# Nanobody variants against a ribosome hibernation promoting factor

The target was a ribosome hibernation promoting factor from Planctomycetota, or possibly one domain of it. Proteins of this family hold bacterial ribosomes in a resting state.

Target sequence: MNSPMKINTIARHVELTQTIEEYVMKKAERLPRYFDRIESIEIIIDKSHHDFEIEVISYIEHGDPIVARSESQDMYACIDQCMDRAVRQLSDHKSRLQDRKHNTGS

Starting nanobody: QVQLQESGGGLVQAGGSLRLSCAASGRNISDFLSGWFRQAPGKEREFVATVSRKRGNPVYADFVKGRFTLSRDNAKNMVYLQMNSLKPEDTAVYYCGADEDSEGVLSADDMDYWGQGTQVTVSS

The two are predicted to dock like this:
Amino acid sequence: MNSPMKINTIARHVELTQTIEEYVMKKAERLPRYFDRIESIEIIIDKSHHDFEIEVISYIEHGDPIVARSESQDMYACIDQCMDRAVRQLSDHKSRLQDRKHNTGS
Amino acid sequence: QVQLQESGGGLVQAGGSLRLSCAASGRNISDFLSGWFRQAPGKEREFVATVSRKRGNPVYADFVKGRFTLSRDNAKNMVYLQMNSLKPEDTAVYYCGADEDSEGVLSADDMDYWGQGTQVTVSS
């Protein structure tokens, strides 16, 4: 059994329902599929006026953290958009690391 | 455009403390992802601590977590780094950095603006 990855969700100026918390957790648990050196994930959900702001921070083993961010007036859309951005950033980071090995070491 | 100026560096014995300050001018620092990076001789500039715009939590590099505390004073347009329990390995030029884009890899390559740096030297 692999070491469990820590996922922490912080809500600011908004109360999250159990349904939203479970939705966020379910989405975040999929992130390691796209890059396997994630040590932990922190998700910050904030509300300002009419907009939700979401940050997904992926803490990388032996690397710099990767931050995805989204804003929307629709909470579920905001979560989906932010998670899609996190997936893209993790996949791009993996590709950049693989390209660096080919370009610099070989 | 934003201008950044660091201060508070100096010589300190191992185990000591320093507080770095970054004064921003031209624009509000809270409009940026901002924080601290460091560069030792012969090494690349590396992430130390940042905070996203307005309401984000501080993010710390693994090697400094627990010893350093980042804070921001929006009224004074300042970002601070309280460094405790300093080690010789912390010796570096510390730079205040800011990025207009609040997402992506937290690396020096992604920062849009830099200060001139302040030297921190930790003697054993």
């Amino acid at each position: 059994m692999n070491s469990p990855m820590k996922i922490n969700t912080i809500a600011r100026h908004v109360e999250l329902t159990q349904t939203i918390e479970e939705y966020v957790m379910k989405k975040a648990e999929r992130l390691p599929r796209y890059f396997d050196r994630i040590e932990s994930i922190e998700i910050i959900i904030d509300k300002s006026h009419h907009d939700f702001e979401i940050e997904v921070i992926s803490y990388i083993e032996h690397g710099d953290p990767i931050v995805a961010r989204s804003e929307s007036q629709d909470m579920y859309a905001c979560i989906d958009q932010c998670m899609d951005r996190a997936v893209r950033q993790l996949s791009d980071h993996k590709s950049r690391l693989q390209d660096r090995k080919h370009n610099t070491g070989s | 455009q934003v201008q950044l100026q660091e201060s508070g560096g100096g010589l300190v014995q191992a185990g000591g403390s320093l507080r770095l300050s970054c004064a921003a001018s031209g624009r509000n620092i809270s409009d940026f992802l901002s924080g601290w990076f460091r560069q030792a001789p012969g090494k690349e500039r590396e992430f130390v601590a940042t905070v996203s715009r307005k309401r984000g939590n501080p993010v710390y590099a693994d090697f400094v977590k627990g010893r350093f505390t980042l804070s921001r004073d929006n009224a004074k347009n300042m970002v601070y780094l309280q460094m405790n329990s300093l080690k010789p390995e912390d010796t570096a030029v510390y730079y205040c950095g800011a990025d207009e884009d609040s997402e992506g890899v937290l690396s020096a390559d992604d920062m849009d603006y830099w200060g001139q740096g302040t030297q921190v030297t930790v003697s054993s």

Residues are numbered sequentially along each chain, without an antibody numbering scheme. The site lay mainly on the target's β-strands, where a hydrophobic patch (I44, I57, Y59, V67) sat among charged residues such as R12, D46, E55 and R69. It extended to the loop carrying D64 and P65 and to a helix bearing R85 and R96. The nanobody approached with CDR2, CDR3 and a little framework.

All structures and outcomes described here were computed, with each modelled complex judged at its interface, and none was measured.

## S102G

S102G, in CDR3, was predicted to be beneficial. The serine had hydrogen-bonded to target R69, whereas glycine only grazed V67 and R69. The lost bond does not explain the gain, though glycine's flexibility may have helped the loop settle. This variant became the working design.

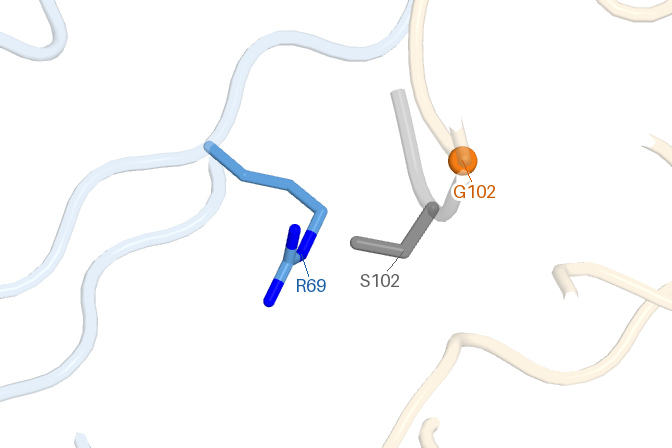
S102G beside target R69, with the old side chain in gray, the new one in orange and target residues in blue. Only one of the repeated predictions is pictured each time, with dashes for its possible hydrogen bonds; the text goes by what most predictions agree on, which may be fewer bonds.

## R55S

In CDR2, R55S was predicted to be strongly deleterious. The arginine had lain against target S48 and E53, forming a salt bridge with the latter. With serine, which has neither the reach nor the charge for that pairing, the nanobody could not be placed reliably.

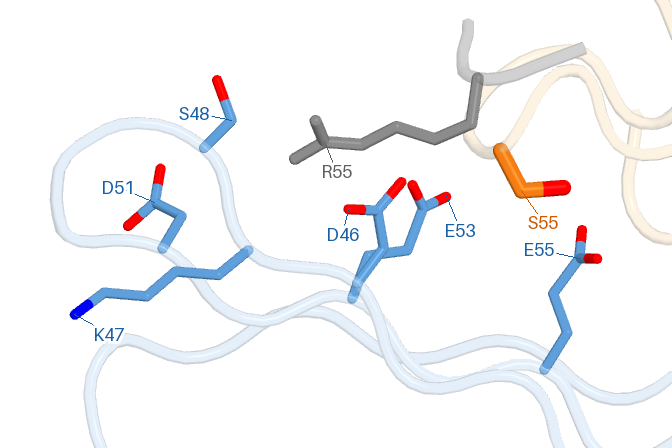
R55S laid onto the earlier pose, with target D46, K47, S48, D51, E53 and E55.

## L106F

The CDR3 change L106F was predicted to be highly deleterious. Leucine had rested on target P65 and V67 while its backbone hydrogen-bonded to that of P65. The variant had no dependable binding mode, suggesting that a rigid aromatic ring fitted this spot poorly despite being hydrophobic.

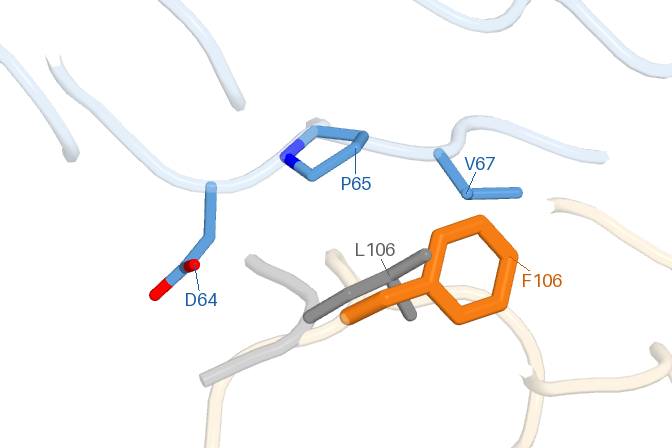
L106F superposed on the earlier pose, near target D64, P65 and V67.

## G104R

G104R, also in CDR3, was predicted to be severely deleterious. Glycine had made a main-chain hydrogen bond with target V67, and the arginine variant found no convincing position. Such a close approach between backbones probably left little room for a side chain.

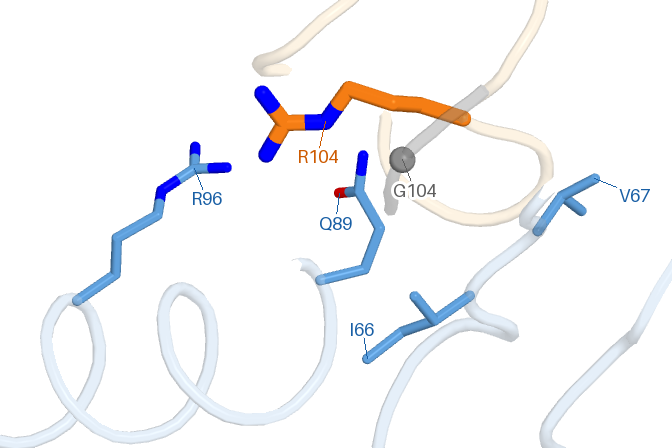
G104R laid onto the earlier pose, with target I66, V67, Q89 and R96.

## N57Q

The prediction for N57Q in CDR2 was neutral. Asparagine had hydrogen-bonded to target R12 and packed against I44, and the longer glutamine kept only the packing. The bond to R12 therefore seemed dispensable, but the working design retained asparagine.

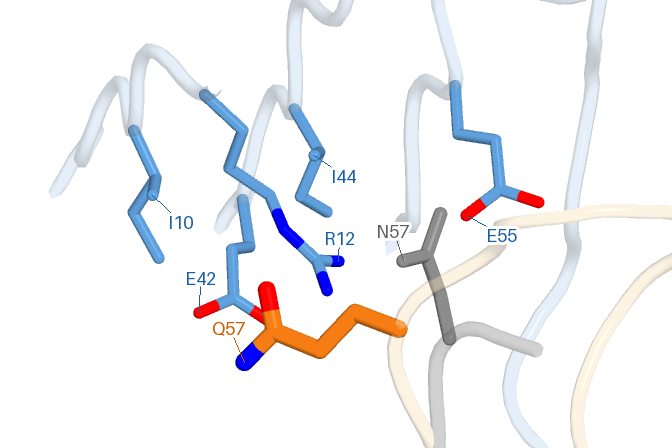
N57Q among target I10, R12, E42, I44 and E55.

## E103M

Changing CDR3 with E103M was predicted to be strongly deleterious. The glutamate had formed a salt bridge with target R85 and a hydrogen bond to the backbone of R69. Methionine is similar in length but lacks the carboxylate, which likely explains why the docking became uncertain.

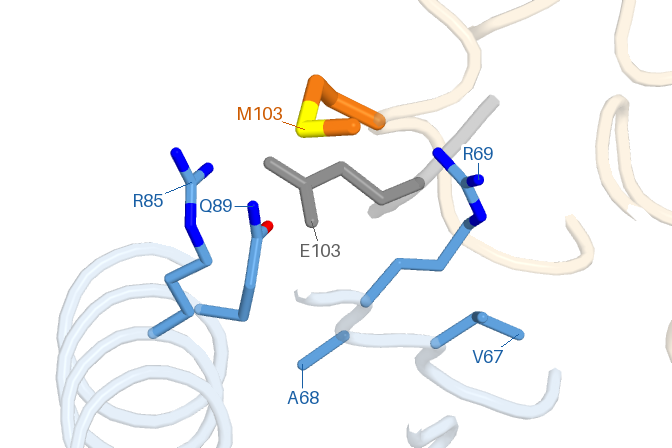
E103M superposed on the earlier pose, with target V67, A68, R69, R85 and Q89.

## R53L

R53L, in CDR2, was predicted to be highly deleterious. The nanobody's arginine had sat near target R69, an apparently repulsive pairing, yet leucine left the complex without a trustworthy pose. The contacts do not account for this, although a hydrophobic residue may simply have been unsuited to so polar a spot.

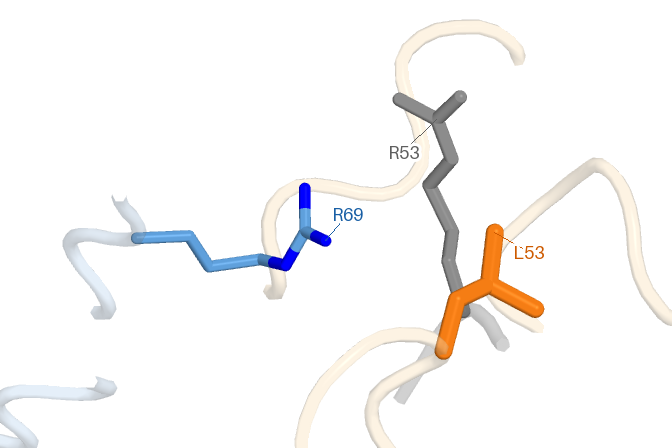
R53L laid onto the earlier pose, beside target R69.

## S107K

For S107K in CDR3, the predicted effect was severely deleterious. Serine had nestled against target D64. Lysine might in principle pair with that acid, but no reliable arrangement emerged, perhaps because the position could not accommodate a larger residue.

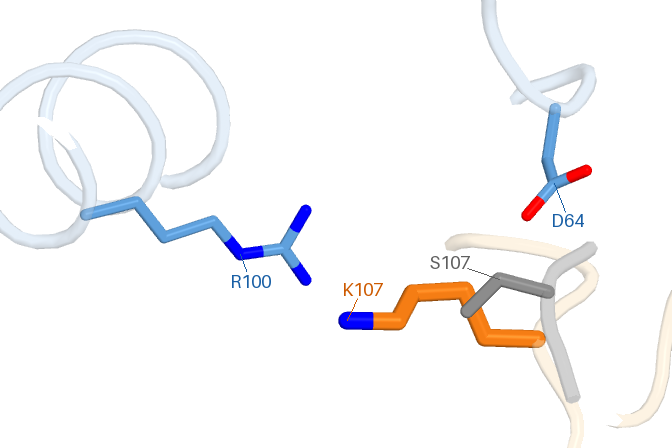
S107K with target D64 and R100.

## G104L

G104L was predicted to be strongly deleterious. The model lost its well-defined pose, in which this CDR3 glycine had bonded to the backbone of target V67. Since leucine and arginine fared alike, bulk or lost backbone freedom was a likelier cause than charge.

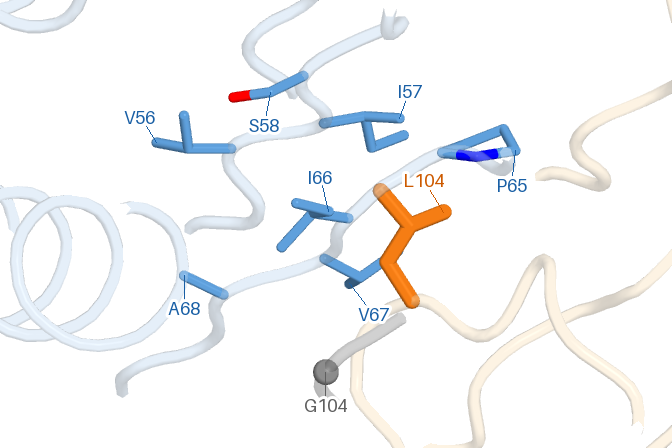
G104L laid onto the earlier pose, with target V56, I57, S58 and P65 through A68.

## N57E

Back in CDR2, N57E was predicted to be deleterious. Asparagine's contacts with target R12 and I44 gave way to an uncertain placement. The similarly shaped glutamine had been tolerated, which points to the negative charge, possibly repelled by target E55 despite the nearby R12.

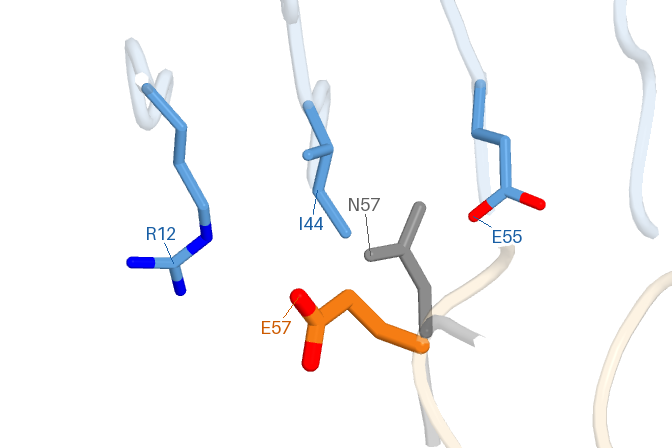
N57E with target R12, I44 and E55.

## V105S

The CDR3 change V105S was predicted to be beneficial. Valine had packed against target I66 and H93, whereas serine only brushed D64, P65, I66 and Q89. Looser packing is no obvious advantage, but a small polar residue may have let the neighbouring backbone sit more comfortably. The working design became S102G+V105S.

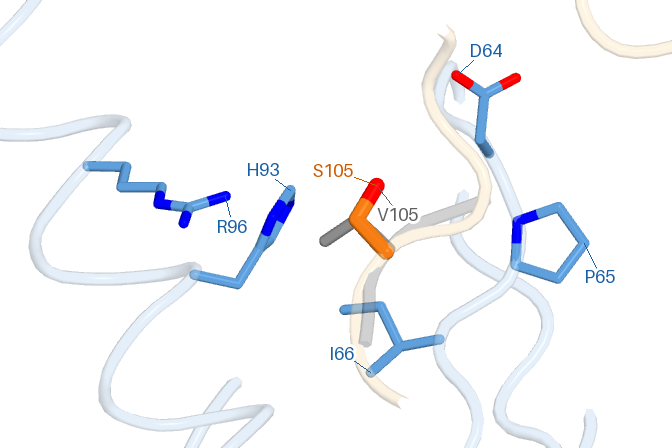
V105S with target D64, P65, I66, H93 and R96.

## R55S revisited

On this background, R55S was predicted to be deleterious, though less so than before. Here the arginine's contact had been a backbone hydrogen bond to target R12. Serine kept it, added backbone-mediated bonds to D46 and E53, and packed against D46.

The whole nanobody also shifted. Its L33 met target R69, its F47 moved from target P65 to D64, and its R53 left target R69 for a salt bridge with E71. Nanobody S52 lost its hydrogen bond to target E55. The new contacts apparently did not compensate for those lost, and both serine variants suggested that arginine helped position CDR2 along this acidic stretch.

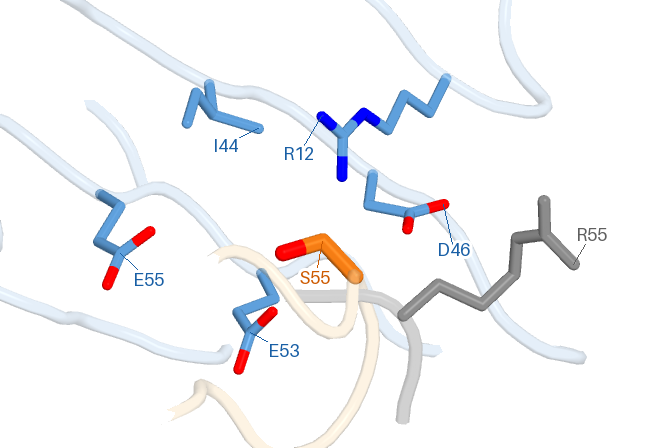
R55S with the old binder laid onto the new pose, showing target R12, I44, D46, E53 and E55.

## G104L revisited

Tried alongside S102G+V105S, G104L was again predicted to be highly deleterious. Glycine had still been bonded to the main chain of target V67, and leucine again gave no credible complex. A smaller neighbour at nanobody position 105 evidently did not make it acceptable.

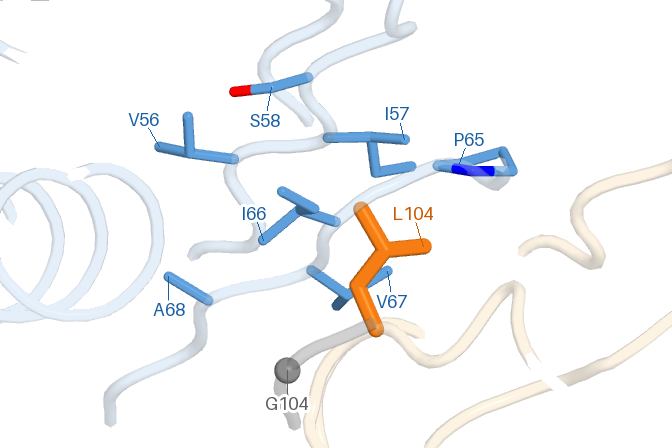
G104L superposed on the earlier pose, with target V56, I57, S58 and P65 through A68.

## S107T

S107T was predicted to be strongly deleterious. This CDR3 serine now made only glancing contact with target D64, yet an added methyl group left the pose unresolved. So light a contact hardly explains that. Together with the lysine result, it hinted at a limit on size, perhaps imposed by the loop's own shape.

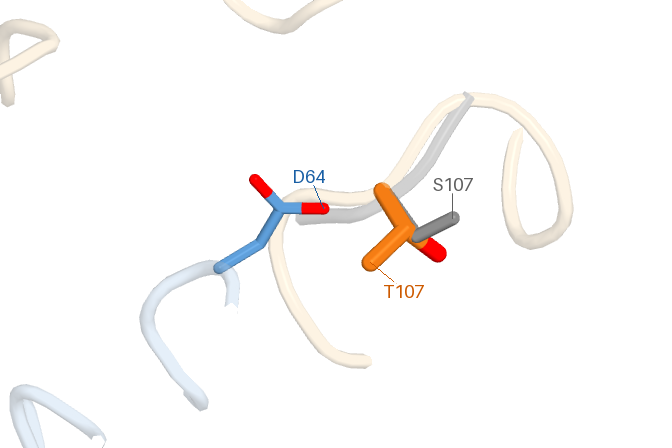
S107T laid onto the earlier pose, beside target D64.

## G56S

In CDR2, G56S was predicted to be severely deleterious. Glycine had only skimmed target R12 and E55, and the serine variant could not be docked with any certainty. The loop may have needed a backbone conformation that glycine adopts more readily.

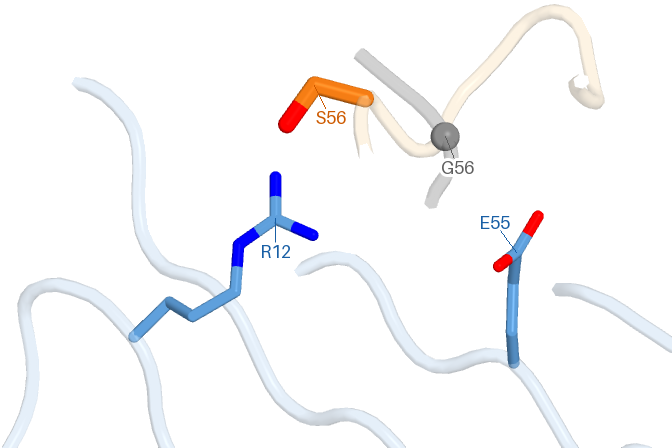
G56S superposed on the earlier pose, with target R12 and E55.

## D99L

D99L, in the nanobody's CDR3, was predicted to be strongly beneficial. Neither aspartate nor leucine touched the target consistently, but contacts appeared elsewhere. Nanobody R53 gained a backbone hydrogen bond to target R69, while nanobody R55 and E103 packed against target S48 and R85, respectively. The effect was presumably indirect, perhaps through better internal support of CDR3. The change was kept.

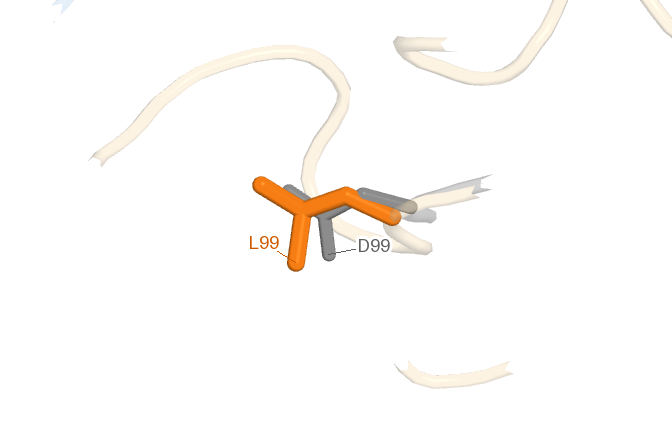
D99L, with no target residue close enough to be drawn.

## The final design

The best design was D99L+S102G+V105S. Its predicted interface was confidently defined and ranked far above the starting one.

Final nanobody: QVQLQESGGGLVQAGGSLRLSCAASGRNISDFLSGWFRQAPGKEREFVATVSRKRGNPVYADFVKGRFTLSRDNAKNMVYLQMNSLKPEDTAVYYCGALEDGEGSLSADDMDYWGQGTQVTVSS

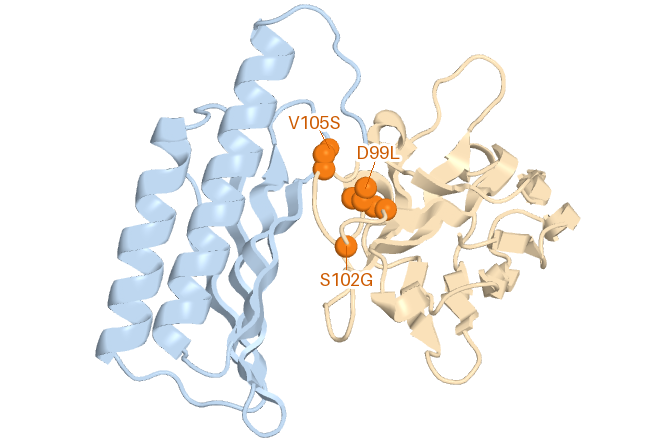
The final complex, with the target in pale blue, the binder in pale orange and the changed side chains as orange spheres.

## What this target wants from a binder

The predictions favored a CDR3 lying backbone to backbone with target P65 and V67. That stretch worked best with glycine at nanobody position 104, leucine at 106 and serine at 107, anchored by the carboxylate of E103 on target R85. Small residues at 102 and 105 and leucine at 99 helped, apparently by shaping the loop.

In CDR2, the models preferred arginine at 53 beside target R69, arginine at 55 facing D46 and E53, glycine at 56, and an uncharged amide at 57 over I44.

Other contacts in the final model were never tested by a change. Nanobody V59 covered target I57, Y59 and P65, with framework F47 also on P65. Nanobody S52 hydrogen-bonded to target E55, while nanobody K54 and D110 formed salt bridges with target E71 and R96, respectively.

The predictions argued against enlarging nanobody positions 56, 104, 106 or 107, placing an acid at 57, or removing the charges at 53, 55 and 103.